# Shaping a nanobody against an HNH domain protein

The target is an HNH domain-containing protein, or possibly one domain of it.

Target sequence: MTFRNKKLLDIARGQACVMCGNQDDTVVAAHSNLLEHGKGRGLKAHDGMHAWLCYVCHTEYDQGNKMDKAERREYILTAICKTYMELWNKELIGVK

The site combines an acidic loop with neighbouring strands and helices that carry aromatic, aliphatic and basic side chains. The binder is a nanobody with three variable loops, CDR1 to CDR3.

Starting nanobody: QVQLQESGGGLVQAGGSLRLSCAASGSTSGIIYLGWYRQAPGKEREQVAGISRSGRLYYADSVKGRFTISRDNDTVYLQMNSLKPEDTAVYYCAAILPDPERYDGYLIYWGQGTQVTVSS

The predicted pose of the binder on its target:
């Protein structure tokens, strides 16, 4: 069963984009598109595998032709790691 | 719902200028971003410029320094200077809203498009 947590994803609202710093209410919890993160046909990746991205960054990652496959992979992994650090630094997630 | 009405397209010689307008109407209070996109024959639609509700600007590299986006309430403008034949495309206005059903997505409303043709 792929991990799902709506409250975790809702946290992205109002946060700054981890890649460009934009904090103007376009930021969403953008799921990874990588298969190793649980992406499949009609299935989103594990909810922990997301990044806080603004509309522009999210769209360029999903739809752009400016990045090859390797660059796109590096981009999303970097964004996920930055988001993970922010979640911990802001004390928005914890260990039970 | 949101309706978008574009105007200002046309035929212009290379080096010339045009100003596009897009008026948003309907349920506009939820709009968080207004953008201009373009699609040339045989190409994918691409974002040209956009402005967020807080005033943050975006420009594609191909138009930086030549195009200027601005907003007056629910009307967005695209001033296009130093036009080149490769700017020839249908230009679409887009309004971006949060998707109430999806926390990781957007609702996008599109205008009908306005043709811009730049002759050499």
């Amino acid at each position: 069963m792929t991990f799902r947590n709506k409250k975790l994803l809702d946290i992205a609202r109002g946060q700054a984009c981890v890649m460009c710093g934009n904090q103007d209410d376009t930021v969403v919890a953008a799921h990874s598109n990588l298969l190793e993160h649980g992406k499949g046909r009609g299935l989103k990746a594990h909810d922990g595998m997301h990044a806080w991205l603004c509309y522009v960054c999210h769209t360029e990652y999903d739809q752009g032709n400016k990045m090859d496959k390797a660059e796109r992979r590096e981009y999303i992994l970097t964004a996920i790691c930055k988001t993970y650090m922010e979640l911990w630094n802001k004390e928005l997630i914890g260990v039970k | 719902q949101v309706q978008l009405q574009e105007s200002g397209g046309g035929l212009v010689q290379a080096g010339g200028s045009l100003r596009l307008s897009c008026a948003a109407s309907g349920s506009t209070s939820g709009i968080i971003y207004l953008g201009w996109y373009r699609q040339a024959p045989g190409k994918e639609r691409e974002q040209v410029a956009g402005i967020s509700r807080s005033g943050r600007l975006y420009y594609a590299d191909s138009v930086k320094g030549r195009f200027t986006i601005s907003r007056d309430n629910d009307t967005v403008y695209l001033q296009m200077n130093s036009l080149k034949p490769e700017d020839t495309a249908v230009y679409y206005c887009a309004a971006i809203l949060p998707d109430p059903e999806r926390y990781d997505g957007y609702l996008i409303y599109w205008g009908q498009g306005t043709q811009v043709t730049v002759s050499s």

Numbering is sequential along each chain. Nothing here is measured: a model predicts all structures and effects on binding. Each mutant alters the binder and is compared with the working design, the best so far.

## Around target Tyr55

Q: What does I96Y do in CDR3?

A: Predicted affinity falls sharply. Binder Ile96 packs against target Tyr55, but with tyrosine there the model finds no reliable binding arrangement. A second aromatic ring may be too bulky.

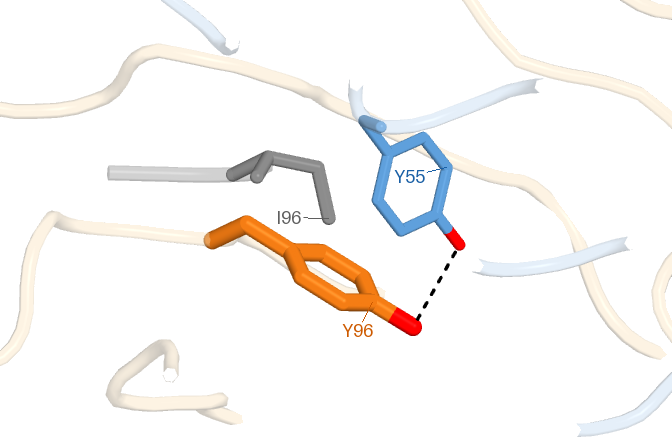
I96Y beside target Tyr55, with the old side chain gray, the new one orange and target residues blue. Throughout, dashed lines are the polar contacts of just the one model drawn; the text counts only contacts that most of the models share.

Q: How does Y33T fare in CDR1?

A: It causes a large fall in predicted affinity. Binder Tyr33 lies against target Thr26, Tyr55 and Val56. Threonine is probably too short to span that surface, and the mutant cannot be placed with confidence.

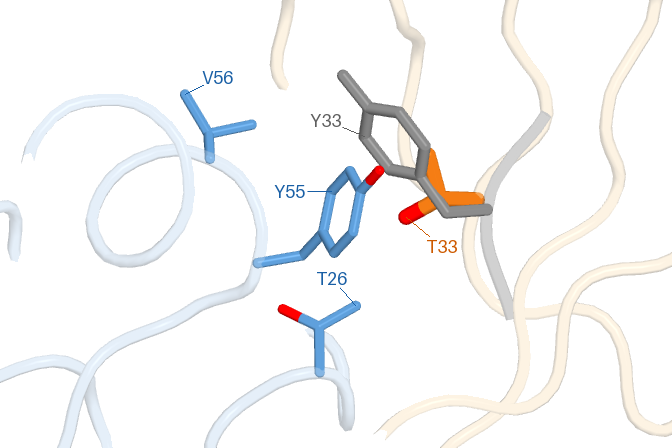
Y33T with target Thr26, Tyr55 and Val56.

## CDR2 and the acidic loop

Q: What happens with R56N?

A: Predicted affinity rises, and this becomes the working design. Like the arginine, binder Asn56 rests against target Asn22, but it adds a hydrogen bond to target Asp24. The short amide seems to suit this loop, even though binder Tyr58 loses its hydrogen bond to target Glu60.

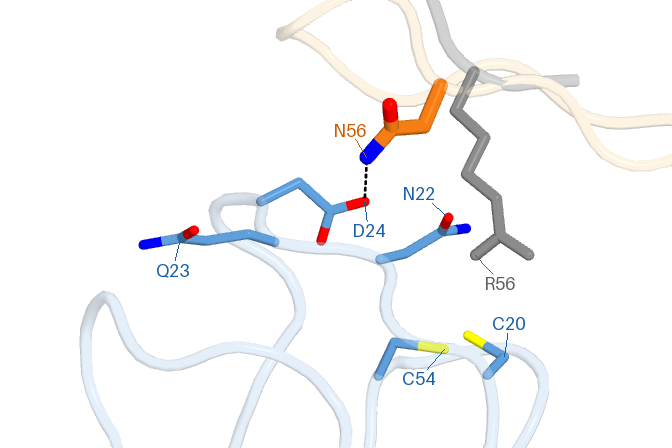
R56N with target Asn22, Gln23 and Asp24.

Q: What about S52K+I96W+Y103Q?

A: Predicted affinity falls steeply, and no dependable complex emerges. In the working design, binder Ser52 hydrogen-bonds to target Asp24, Ile96 meets target Tyr55, and Tyr103 covers target Lys6, Leu9, Asp10 and Arg13. Crowding at 52 or 96 is plausible, but no mutation is isolated.

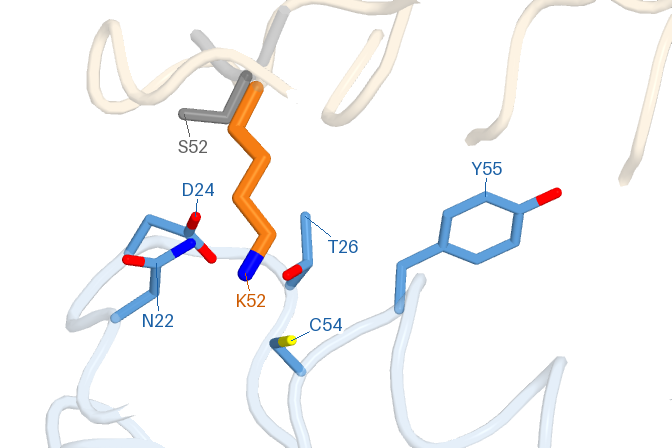
S52K laid onto the earlier design's pose, near target Asn22, Asp24 and Thr26.

Q: Where does S52D+R53G+S54K lead?

A: To a large fall in predicted affinity, with the binder's position uncertain. The mutant removes binder Arg53's salt bridge to target Asp25, puts an acid beside target Asp24, and replaces the loosely engaged Ser54. Poorer charge matching may contribute.

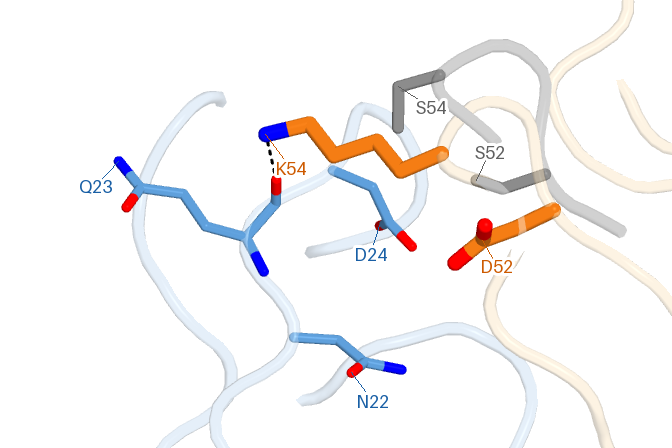
S52D and S54K near target Asn22, Gln23 and Asp24.

## CDR3 and its neighbours

Q: What comes of R102D+Y103P?

A: Predicted affinity rises, and both mutations are kept. Binder Arg102 sits close to the equally positive target Lys44, whereas Asp102 forms a salt bridge with it. Pro103 gives up the tyrosine's packing and only grazes target Val28, while binder Asp104 gains a hydrogen bond to target His31's backbone. Turning repulsion into attraction is a likely benefit, though proline's share is unknown.

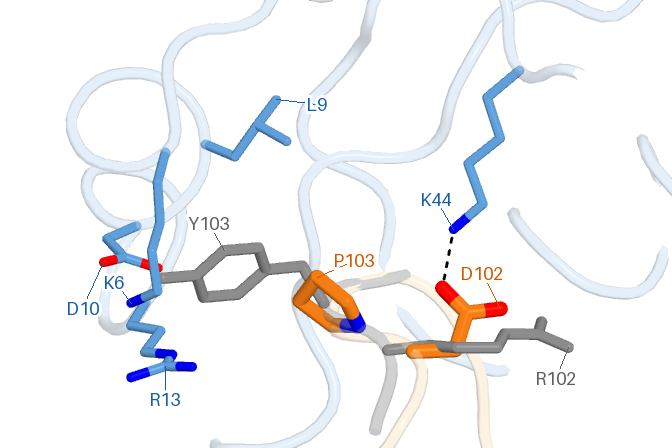
R102D+Y103P with target Lys6, Leu9, Asp10, Arg13 and Lys44.

Q: How does Y33N+I96M+D104E compare?

A: Predicted affinity falls a long way. Binder Asn33 bonds to target Asp24's backbone but leaves target Tyr55 and Val56, and Met96 packs against target Thr26 as well as Tyr55. Glu104 keeps the links to target His31 and Lys44 but loses the backbone hydrogen bond to target His58. Binder Tyr37 and Ser52 also lose hydrogen bonds, so the damage may have several sources.

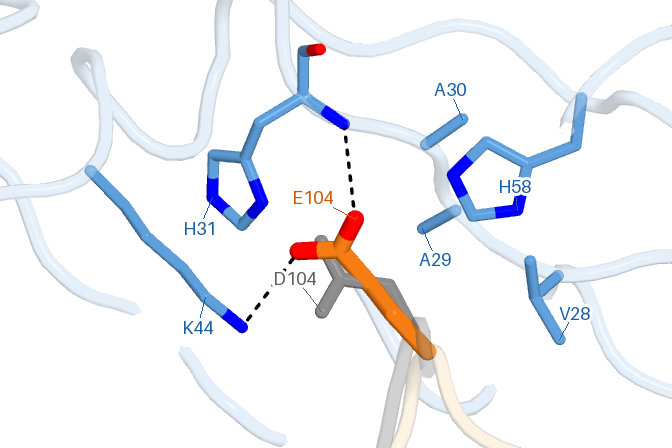
D104E with target Ala29, Ala30, His31, Lys44 and His58.

Q: What is the effect of I96Q?

A: Predicted affinity falls heavily, leaving no convincing pose. Glutamine is longer and more polar than isoleucine, and probably a poor partner for the ring of target Tyr55.

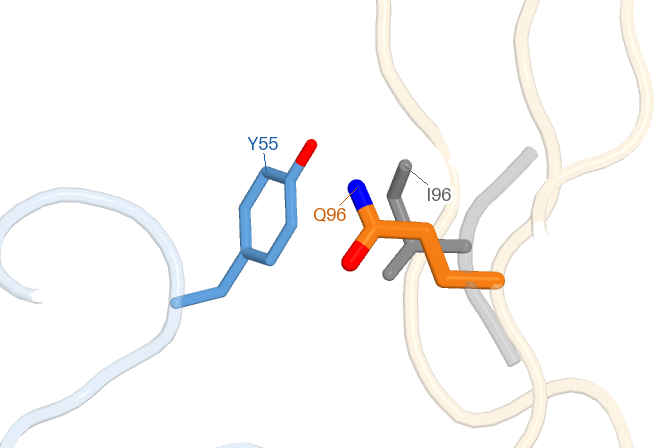
I96Q beside target Tyr55.

Q: And N56L+D104E?

A: The fall in predicted affinity is large. Binder Leu56 packs against target Asn22 and Asp24 but cannot make asparagine's hydrogen bonds to target Asp24 and the Gln23 backbone. Glu104 again keeps its salt bridge while losing the bond to target His58. Either loss could matter.

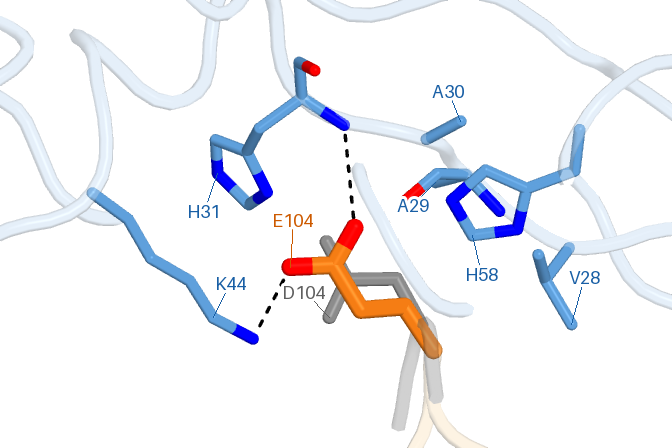
D104E among target Val28, His31, Lys44 and His58.

Q: What does I96V+P98L bring?

A: A rise in predicted affinity, making this the working design. Binder Val96 still packs against target Tyr55, and binder Ile108 now joins it. Leu98 brushes target Asp25 and Val28, where proline had no lasting contact. The smaller valine may let CDR3 settle closer, but the two effects cannot be separated.

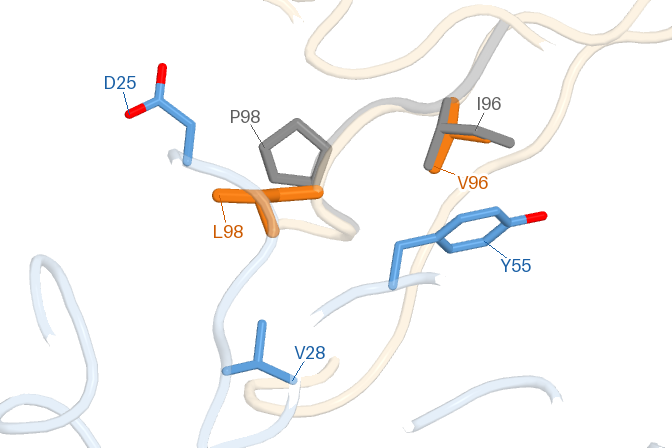
I96V+P98L with target Asp25, Val28 and Tyr55.

## Along target residues 22 to 26

Q: How does I32V+S52T+D104E turn out?

A: Predicted affinity falls. In CDR1, binder Val32 keeps isoleucine's contacts with target Asp25 and Thr26, but Thr52 loses serine's hydrogen bond to target Asp24. Glu104 lacks the bond to target His58, and binder Tyr33 slips off target Thr26. Even conservative swaps appear to disturb the fit.

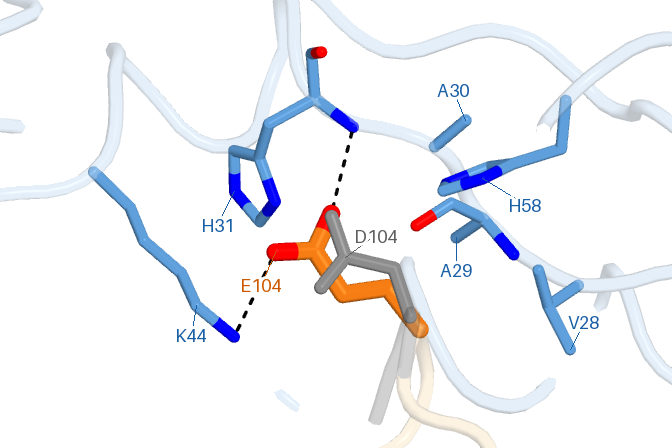
D104E near target Ala30, His31, Lys44 and His58.

Q: What does S52G do?

A: Predicted affinity falls. Glycine has no side chain to pack against or hydrogen-bond with target Asp24, and binder Asn56 also loses its packing on target Asn22. This single mutation suggests that serine's hydroxyl helps seat CDR2.

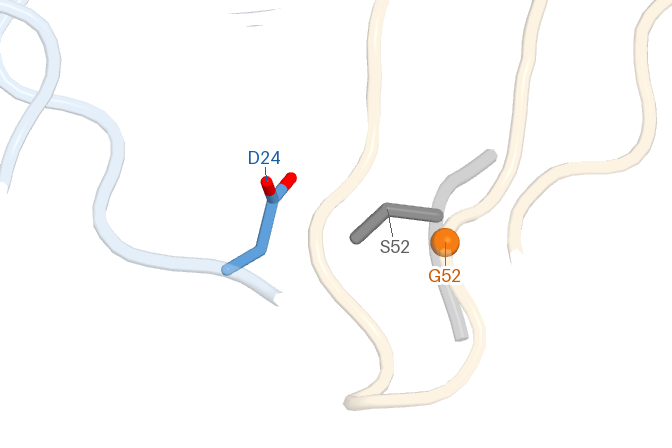
S52G beside target Asp24.

Q: What follows from G30K+S54N+G105E?

A: Predicted affinity rises, and all three mutations carry forward. Where serine only skimmed the loop, binder Asn54 packs against target Asp24 and Asp25 and hydrogen-bonds to the latter's backbone. Lys30 makes no lasting contact, and Glu105 lightly touches target Lys44 and His58. Binder Asp104 gains packing on target Ala29 but loses its bonds to target His31 and Lys44. The closer CDR2 fit may outweigh those losses, though it is not tested alone.

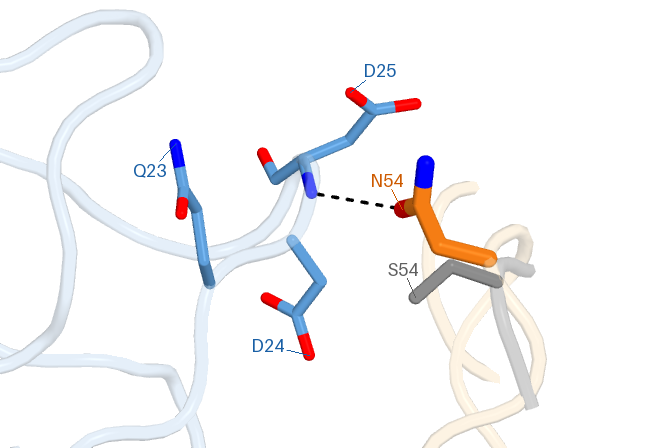
S54N with target Gln23, Asp24 and Asp25.

## Across the three binder loops

Q: What happens with D102S+Y106W?

A: Predicted affinity falls sharply. Binder Ser102 trades the salt bridge with target Lys44 for a backbone hydrogen bond to target Arg13. Trp106 keeps tyrosine's packing on target Val28, Tyr55 and His58 and its bond to target Thr26's backbone, but loses the one to Tyr55's backbone. Binder Ser52 and Asn54 lose their bonds to target Asp24 and Asp25, and new contacts elsewhere apparently fail to compensate.

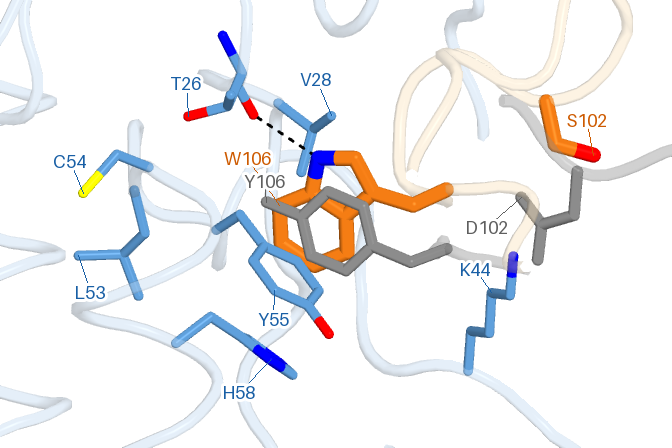
D102S+Y106W with target Thr26, Val28, Lys44, Tyr55 and His58.

Q: How does S52H+D102E fare?

A: Predicted affinity falls a great deal. Binder His52 still hydrogen-bonds to target Asp24, and Glu102 still pairs with target Lys44. However, binder Asn54 lets go of target Asp25, and Tyr33 of target Thr26. The larger side chains may displace their neighbours.

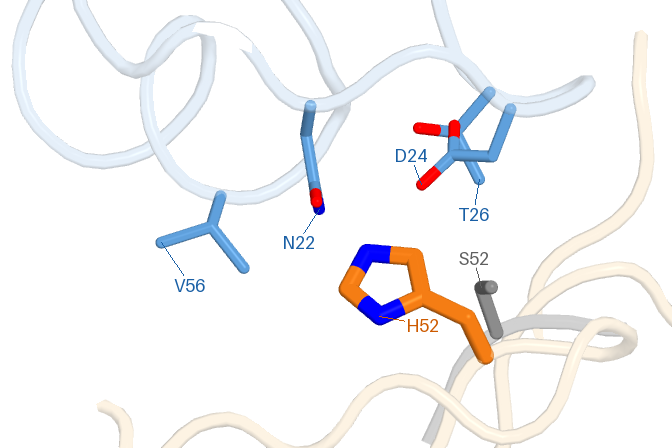
S52H with target Asn22, Asp24, Thr26 and Val56.

Q: What about I32V+N54S+L98P?

A: This brings a fall in predicted affinity. Binder Val32 retains its packing, while the other two mutations restore starting residues. Ser54 loses the hold on target Asp25, and Pro98 drops leucine's light contact with target Arg13 and Val28. That is consistent with Asn54 or Leu98 helping.

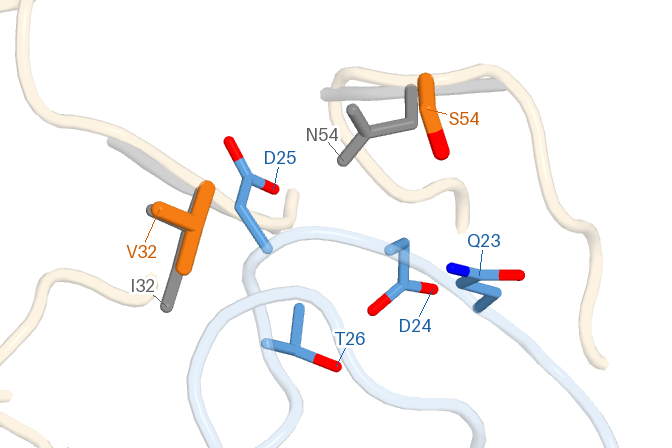
I32V and N54S with target Gln23, Asp24, Asp25 and Thr26.

Q: What does S52R+V96K do?

A: Predicted affinity falls steeply, with no trustworthy arrangement. Long, positive side chains replace the compact ones facing target Asp24 and Tyr55. Arginine could in principle pair with the aspartate, but space may be lacking, and lysine probably suits the hydrophobic contact poorly.

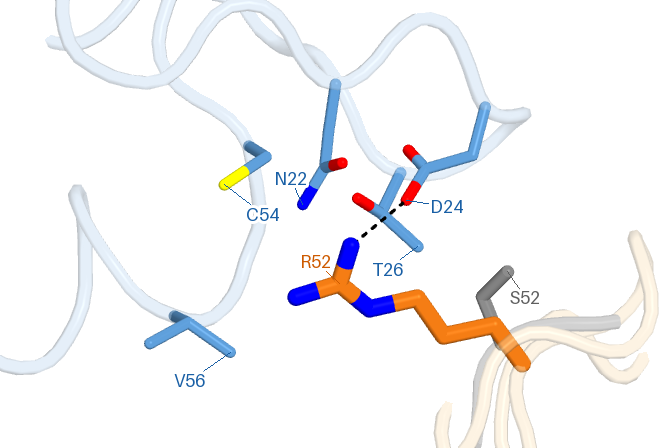
S52R near target Asn22, Asp24, Thr26 and Val56.

Q: What comes of Y33S+Y106T?

A: A large fall in predicted affinity, and the model cannot place the binder reliably. Both binder tyrosines pack against target Tyr55, and Tyr106 also bonds to the target backbone. Small hydroxyl side chains probably cannot replace their rings' reach and surface.

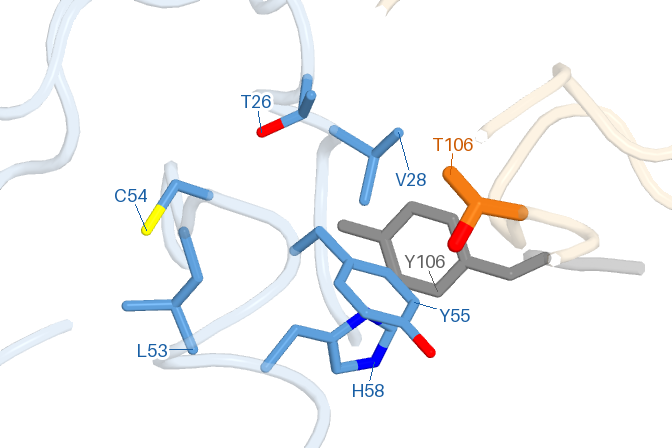
Y106T with target Thr26, Val28, Tyr55 and His58.

## The whole interface

The best design carries G30K+S54N+R56N+I96V+P98L+R102D+Y103P+G105E. Its predicted affinity is far above the start's, and its interface is modelled with confidence.

Final nanobody: QVQLQESGGGLVQAGGSLRLSCAASGSTSKIIYLGWYRQAPGKEREQVAGISRNGNLYYADSVKGRFTISRDNDTVYLQMNSLKPEDTAVYYCAAVLLDPEDPDEYLIYWGQGTQVTVSS

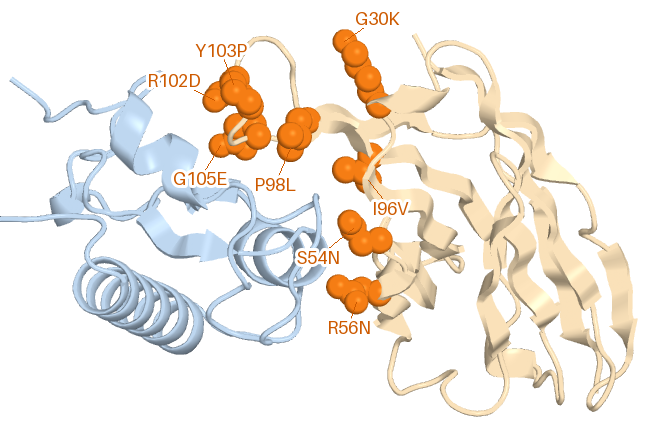
The final complex, with the target pale blue, the binder pale orange and side chains that differ from the start as orange spheres.

## What this target wants

Around target Tyr55, the predictions favor binder tyrosines at 33 and 106 and a compact hydrophobic residue, valine or isoleucine, at 96. Binder Ile108 adds packing there, and framework Tyr37 adds a hydrogen bond.

Along the acidic loop, they favor short hydrogen-bonding side chains at binder Ser52, Asn54 and Asn56, with Arg53 pairing with target Asp25 and Ile32 packing alongside. Opposite target Lys44, they favor an acid at binder position 102, aspartate in the best design.

The predictions argue against shrinking Tyr33, placing bulky or polar residues at 96, and replacing Ser52. Glu104 and replacements for Tyr106 also appear only in mutants with lower predicted affinity, though always alongside other mutations.